Side-chain replacements in an antibody Fv modelled against a mycobacterial DUF222 protein

The target is a DUF222 domain-containing protein from Mycobacterium, possibly a single domain of it.

Target sequence: MEQLLKRVEKGSQVRGSDDDRVLEELKLHRDATPEGDLRSALAWLCNAQSRITSSPTTAHSREVLLAAYEVKRILATAGGTRR

Starting Fv: VH: EVQLQESGPGLVKPSETLSLTCTVSGFSLSGYDVSWVRQPPGKGLEWLGVMYFVDFEQYNSVFKSRLTISKDNSKNQVSLKLSSVTAADTAVYYCARNSRKTNALEYWGQGTLVTVSS VL: DIVLTQSPDSLAVSLGERATINCRASESLYDDGTNYLHWFQQKPGQPPKLLIYRASNRASGIPDRFSGSGSRTDFTLTISSLQAEDVAVYYCHQNLYFPATFGGGTKVEIK

Structure prediction before any mutation:
């Protein structure tokens, strides 16, 4: 997951990256995640990644970064290491 | 009152690194994006990049190989570094805060002139 | 990159008369109900000041003699009754696509 989120973040900074491959990997993680806050955040990230893939606007780029940040926040909270 | 203030050396030698600091007050960098824009003397405005409040940066691709934007939330500072400068990098450099609602560049610093000269 | 072409490059307008500035984008700036075109005023020795955001909305504290109109690729800034303090360079700006870009500017002077 951490490496995938780094690819998402780098892709949002560089147009023309392999967004389709990243999106498919995100969907796999979403589908493997039980119902809850993490799955909801991954669903948001999948939607944001899909929007930037079809329409690479500044607003869609920012949304990808916000959704990735929320996923990281939840993972850090679940791990009990966020201080 | 929202304020942004650019600071740094006014003179930089060719091939060296231009280094600037934007000091902010009246708002938190953990809640707002900050952009860098420059203006060569007598010319138009050029967008350099943005530091998002979630600690990510986006660059104008023209400058990406030479440009670094960073921030320190605790010092209320956003920094700009531009490496390998030439005379073409002589400009007034501005930092500006993006509106949370509209993303428009709503508040600007006064700007700082950087001259690249031997 | 999106090119913003402003016209005219400069204009001289008598006090109290209408000034009209045009901005044309090389691609549509319309997305999901919004035009991502903004107008800035810059006086000598000062930073740019936001006048109009999202084509037609006046920024806080901007007099109602300033108005924006247009959509997609063609936009207009109008100063309905030019005042002495309106002497400045005016820039259009788009932030729909990276990199964000500015028009070349329009200098407005008193005739």
């Amino acid at each position: 997951m951490e490496q995938l989120l780094k690819r998402v973040e780098k892709g949002s900074q560089v147009r023309g990256s392999d967004d389709d491959r990243v999106l498919e990997e995100l969907k796999l993680h979403r589908d493997a995640t039980p119902e809850g806050d993490l799955r909801s955040a991954l669903a948001w990230l999948c939607n944001a990644q899909s929007r930037i893939t079809s329409s690479p606007t500044t607003a869609h780029s920012r949304e990808v970064l916000l959704a990735a940040y929320e996923v990281k926040r939840i993972l850090a909270t679940a791990g009990g290491t966020r201080r | 009152e929202v304020q942004l203030q650019e600071s740094g050396p006014g003179l930089v030698k060719p091939s060296e690194t231009l280094s600037l600091t934007c000091t902010v007050s009246g708002f938190s960098l953990s809640g707002y994006d900050v952009s860098w824009v420059r203006q060569p003397p007598g010319k138009g405005l050029e967008w350099l990049g943005v530091m998002y409040f979630v600690d990510f940066e986006q660059y104008n691709s023209v400058f990406k190989s030479r440009l670094t934007i960073s921030k320190d939330n605790s010092k209320n500072q956003v920094s700009l570094k531009l490496s390998s400068v030439t005379a073409a990098d002589t400009a007034v450099y501005y930092c500006a805060r993006n509106s949370r609602k509209t993303n428009a560049l709503e508040y600007w610093g006064q700007g700082t002139l950087v001259t690249v000269s031997s | 990159d999106i090119v913003l072409t402003q016209s005219p490059d400069s204009l001289a307008v008598s006090l109290g008369e209408r000034a009209t500035i045009n901005c044309r984008a090389s691609e549509s700036l319309y997305d999901d109900g919004t035009n991502y075109l903004h107008w800035f005023q810059q006086k000598p020795g000062q930073p740019p000041k936001l006048l109009i955001y999202r084509a037609s909305n006046r920024a806080s504290g901007i007099p109602d003699r300033f108005s924006g109109s247009g959509s997609r690729t063609d936009f207009t800034l109008t100063i309905s009754s030019l005042q002495a303090e309106d002497v400045a360079v005016y820039y259009c700006h788009q932030n729909l696509y990276f990199p964000a870009t500015f028009g070349g500017g329009t200098k407005v002077e008193i005739k």

The site comprises helical residues Glu9, Gln13, Thr58, Ser61, Arg62, Leu65, Leu66, Tyr69 and Lys72, and loop residues Arg15, Ser55, Pro56 and Thr57. Numbering is sequential along each chain; binder residues are marked VH or VL, and unmarked residues are the target's. All structures and binding outcomes here are computed, and none has been measured. Each mutant is made from, and compared with, the best design so far.

1. VH F56I replaces a CDR-H2 phenylalanine that lies against Glu9 and Leu65. The change is predicted to be neutral and is not kept. Isoleucine retains Leu65 but loses Glu9, suggesting that the ring's contact with that acid is worth little.

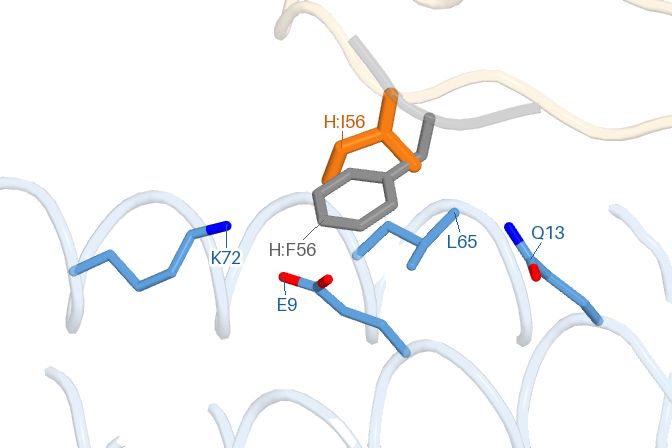
VH F56I beside Glu9, Gln13, Leu65 and Lys72, with the old side chain gray, the new one orange and target residues blue. The close-ups each come from a single predicted structure, whose polar contacts are dashed; the text follows the consensus of the predictions, so the two can differ.

2. VH E57D shortens a CDR-H2 glutamate whose backbone hydrogen-bonds to Gln13. Predicted binding is weaker, and Glu stays. The mutant cannot be placed reliably on the target, and a backbone contact does not explain why side-chain length matters.

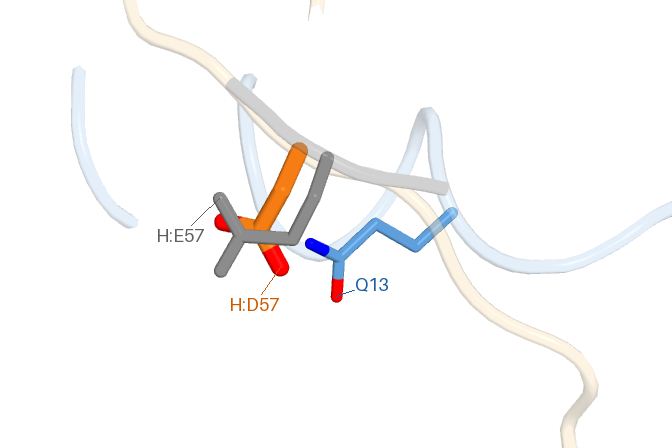
VH E57D near Gln13.

3. VH D33L puts leucine in place of the CDR-H1 aspartate that forms a salt bridge with Arg62. Predicted affinity is far lower, with no dependable binding pose, and the mutant is dropped. Leucine is similar in shape but uncharged, so it probably leaves the arginine without a partner.

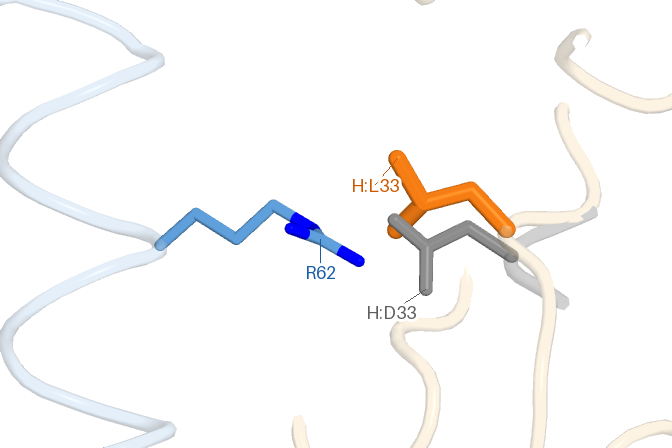
VH D33L, overlaid on the earlier design's pose, with Arg62.

4. VL L96D alters a CDR-L3 leucine that rests on Thr57 while its backbone hydrogen-bonds to Thr58. The replacement is predicted to be strongly deleterious and is discarded. No convincing pose emerges; a carboxylate may be costly to shield from water so close to these threonines.

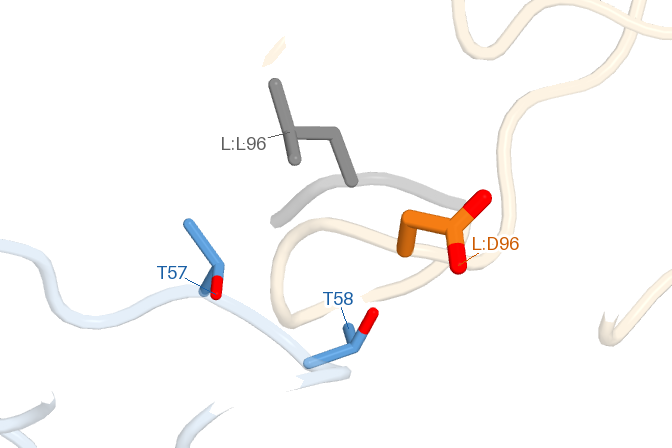
VL L96D, overlaid on the earlier design's pose, with Thr57 and Thr58.

5. VH F53I/Q58S changes two CDR-H2 residues: the phenylalanine touches Leu66, and the glutamine lies against Gln13 and hydrogen-bonds to its backbone. The modelled interaction gets stronger, making this the best design so far. VH Ile53 still meets Leu66 and VH Ser58 hydrogen-bonds to Gln13, while the backbone bond from VH Glu57 disappears. Smaller side chains may let the loop settle better, but neither replacement can be credited alone.

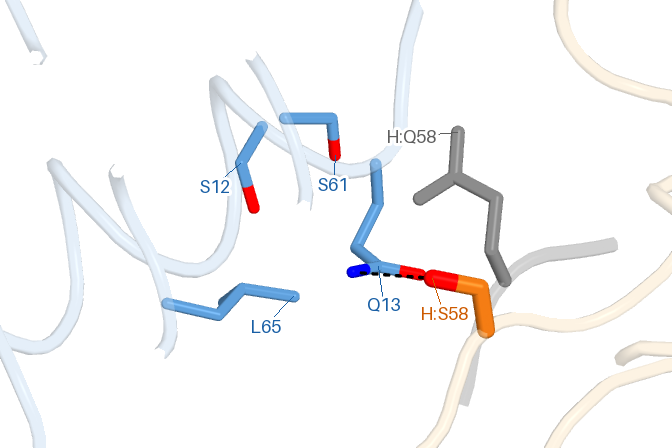
VH Q58S among Ser12, Gln13, Ser61 and Leu65.

6. VH F56K exchanges the ring, now contacting Glu9, Gln13 and Leu65, for lysine. This is predicted to boost binding and is carried forward. The lysine lies along Glu9 and forms a salt bridge with it, which neither phenylalanine nor isoleucine can do. That pairing apparently outweighs any repulsion from nearby Lys72.

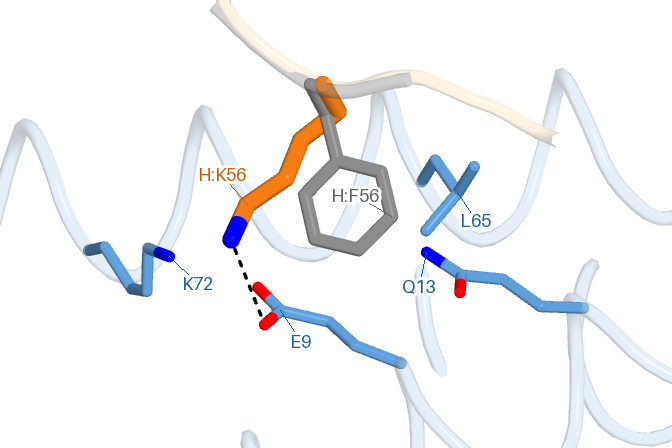
VH F56K with Glu9, Gln13, Leu65 and Lys72.

7. VL D31Y enlarges a CDR-L1 aspartate that only grazes Ser55 and Thr57. Predicted affinity is about the same, so Asp remains. Tyrosine packs against Ser55, Thr57 and His60, but VL Leu96 loses a backbone hydrogen bond to Thr58, and the gain and loss may cancel.

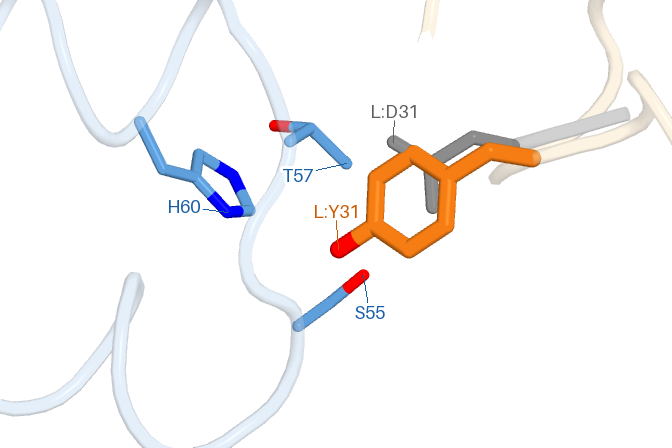
VL D31Y next to Ser55, Thr57 and His60.

8. VL Y97I/F98Y alters neighbouring CDR-L3 rings, the tyrosine covering Arg15, Pro56 and Thr57, and the phenylalanine meeting Thr58 and Ser61. Predicted binding is weaker, and the pair is set aside. VL Ile97 only skims the target, VL Tyr98 keeps Thr58 but not Ser61, and VL Leu96 loses a backbone bond to Thr58. Poorer packing is a likely cause, though the two effects cannot be separated.

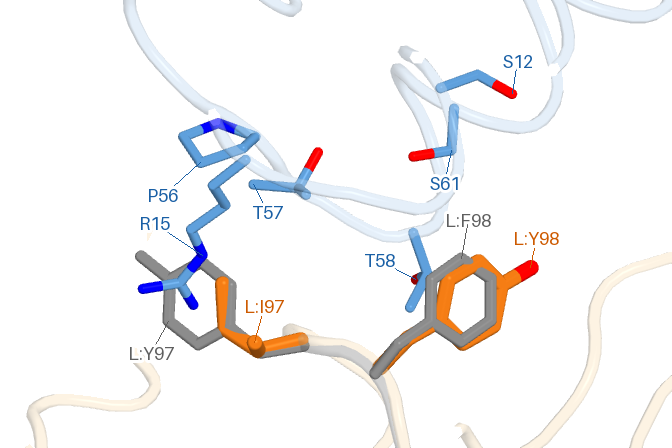
VL Y97I/F98Y with Ser12, Arg15, Pro56, Thr57, Thr58 and Ser61.

9. VH I53V trims an isoleucine that now just brushes Arg62 and Leu66. The modelled interaction gets weaker, so Ile is retained. Valine packs against Leu66 and VH Asp33 gains packing with Arg62, so the contacts do not account for the decline.

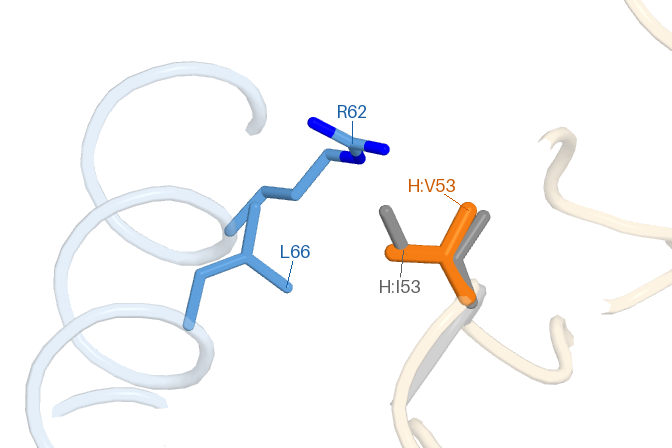
VH I53V beside Arg62 and Leu66.

10. VH D55F with VL F98L changes a CDR-H2 aspartate in faint contact with Tyr69 and the ring that meets Thr58 and Ser61. Together they are predicted to be neutral, and neither is adopted. VH Phe55 packs against Tyr69, VL Leu98 holds Thr58 alone, and VH Ser58 regains a hydrogen bond to Gln13. Either both replacements matter little or they offset each other.

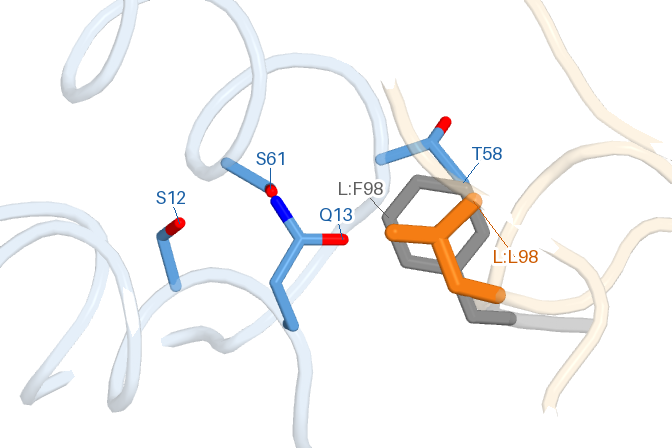
VL F98L with Ser12, Gln13, Thr58 and Ser61.

11. VH Y52H swaps the CDR-H2 tyrosine lying on Arg62 and Leu65 for histidine. This is predicted to diminish binding and is not taken up. Histidine reaches the same residues, but its smaller, more polar ring probably covers the leucine and the arginine's stem less well.

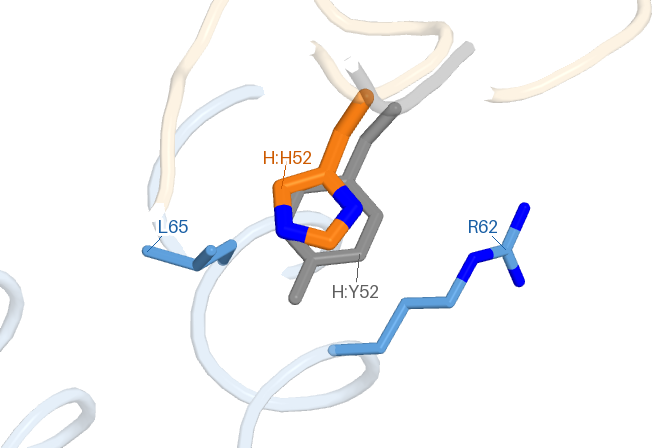
VH Y52H against Arg62 and Leu65.

12. VH D33V places valine at the position that pairs with Arg62. Predicted binding is much weaker, and Asp stays. As with leucine, no reliable pose is found, which again points to the missing salt bridge.

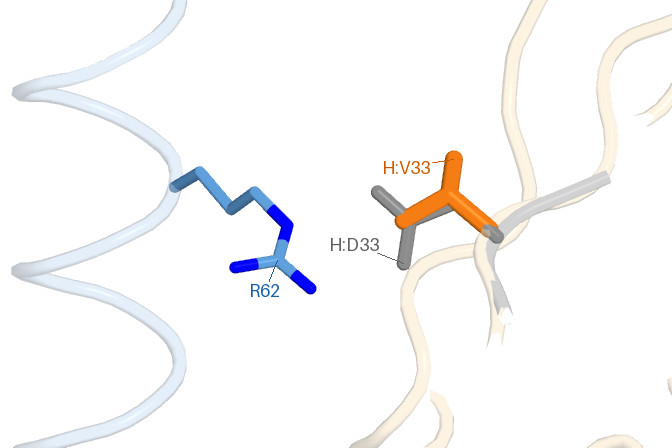
VH D33V, overlaid on the earlier design's pose, with Arg62.

13. VH D33G with VL F98M removes the side chain paired with Arg62 and replaces the ring on Thr58 and Ser61. The combination is predicted to be highly deleterious and is dropped. Its placement on the target is uncertain. Losing the aspartate could suffice, given mutants 3 and 12, but the methionine's share is unknown.

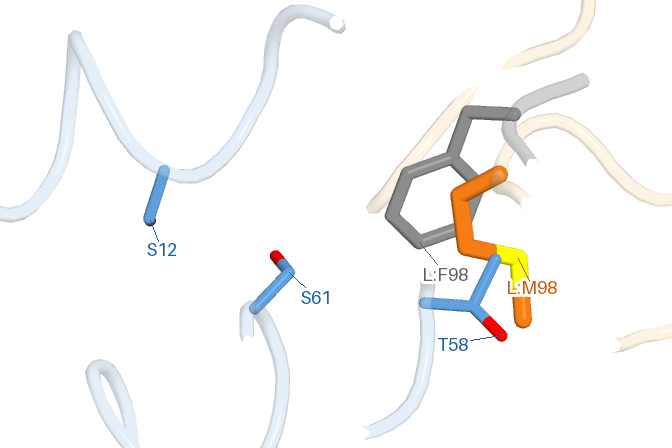
VL F98M, overlaid on the earlier design's pose, with Ser12, Thr58 and Ser61.

14. VL A100L enlarges a CDR-L3 alanine that has no consistent contact with the target. Predicted affinity is higher, and this becomes the best design so far. Leucine only just reaches Thr58, which hardly explains the gain. It may instead support the loop or fill space between VH and VL.

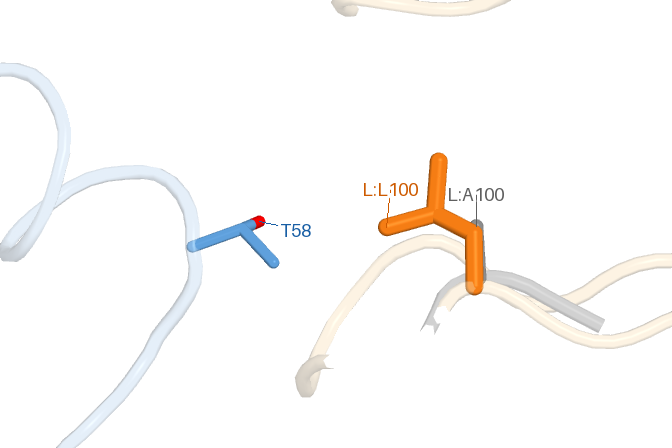
VL A100L near Thr58.

15. VL Y97H substitutes histidine for the tyrosine spanning Arg15, Pro56 and Thr57. The modelled interaction gets weaker, and Tyr is kept. Histidine still contacts Arg15 and Thr57, but trades packing on Pro56 for a hydrogen bond to its backbone. The broader ring seems more valuable than that bond.

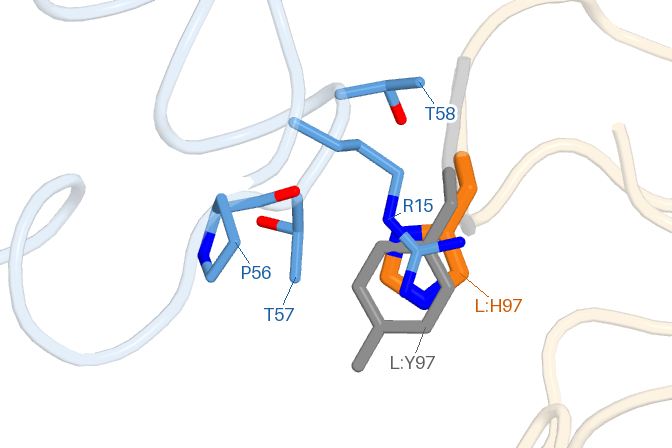
VL Y97H with Arg15, Pro56, Thr57 and Thr58.

16. VL L96I moves the branch point of the leucine that rests on Thr57 and bonds to Thr58 through its backbone. Predicted binding is essentially unchanged, so Leu remains. Isoleucine preserves the Thr57 packing and the backbone-to-backbone bond, although other hydrogen bonding to Thr58 lapses and VL Phe98 leaves Ser61. Either hydrophobic shape appears acceptable.

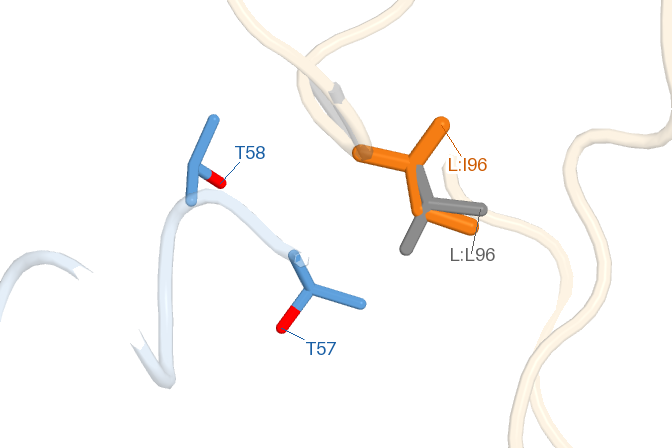
VL L96I beside Thr57 and Thr58.

17. VL L96E brings glutamate to the same position against Thr57 and Thr58. Predicted affinity is lower, and the mutant is discarded. Every leucine contact survives, so the charge is the likely cost. Glutamate's longer chain may hold its carboxylate nearer the solvent, which would explain a milder penalty than aspartate's.

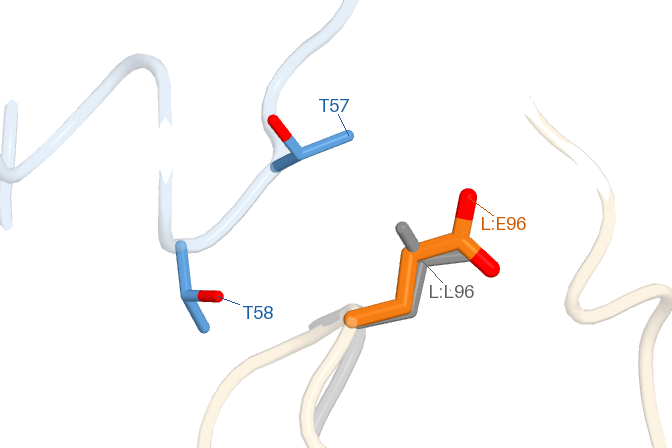
VL L96E beside Thr57 and Thr58.

18. VH S58N with VL Y97L changes a serine now only grazing Gln13 and Leu65, and the tyrosine over Arg15, Pro56 and Thr57. The pair is predicted to diminish binding and is not kept. VH Asn58 packs against Gln13 and VH Glu57 recovers its backbone bond there, but VL Leu97 makes only glancing contact. Loss of the ring fits mutants 8 and 15, although this mutant does not isolate it.

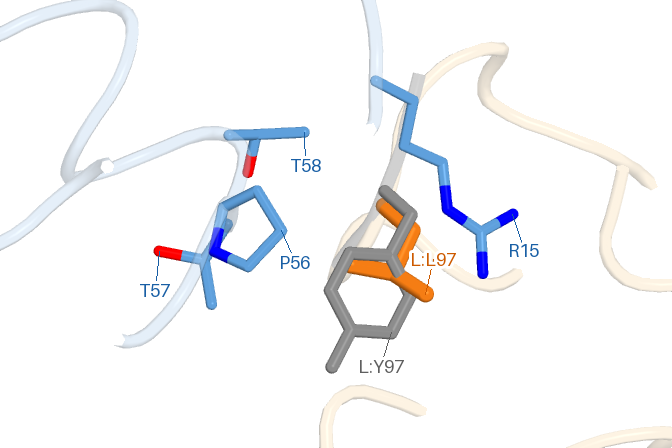
VL Y97L with Arg15, Pro56, Thr57 and Thr58.

The best design overall is mutant 14, carrying VH F53I/F56K/Q58S and VL A100L. Its predicted binding is far stronger than that of the starting Fv, and its interface is modelled with moderate confidence.

Final Fv: VH: EVQLQESGPGLVKPSETLSLTCTVSGFSLSGYDVSWVRQPPGKGLEWLGVMYIVDKESYNSVFKSRLTISKDNSKNQVSLKLSSVTAADTAVYYCARNSRKTNALEYWGQGTLVTVSS VL: DIVLTQSPDSLAVSLGERATINCRASESLYDDGTNYLHWFQQKPGQPPKLLIYRASNRASGIPDRFSGSGSRTDFTLTISSLQAEDVAVYYCHQNLYFPLTFGGGTKVEIK

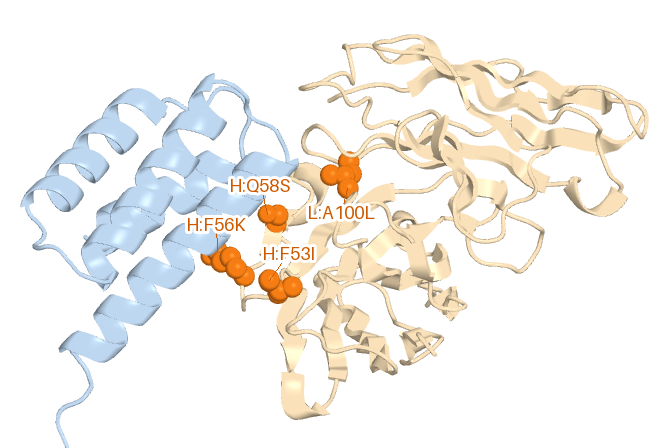
The final complex, with the target pale blue, the binder pale orange and side chains that differ from the start shown as orange spheres.

On the target's helices, the predictions favor charge pairing beside hydrophobic packing: aspartate at VH 33 for Arg62, lysine at VH 56 for Glu9, and tyrosine at VH 52 over Arg62 and Leu65. They also favor isoleucine over valine at VH 53, introduced together with serine at VH 58, and glutamate over aspartate at VH 57. VH Val54 meets Leu66 and Tyr69 but is never varied.

Around the target's loops, they favor leucine or isoleucine at VL 96, with the backbone of VL 95 and 96 bonded to Thr58, and tyrosine at VL 97 across Arg15, Pro56 and Thr57. VL Phe98 covers Thr58 and Ser61, and leucine is preferred to alanine at VL 100. VL Glu27 pairs with Arg15 in the final model, though its contribution is untested.

The predictions argue most strongly against removing the acid at VH 33 or placing aspartate at VL 96. Glutamate at VL 96 and smaller side chains at VH 52 or VL 97 are also disfavored, and extra aromatic contact at the rim brings no evident predicted gain.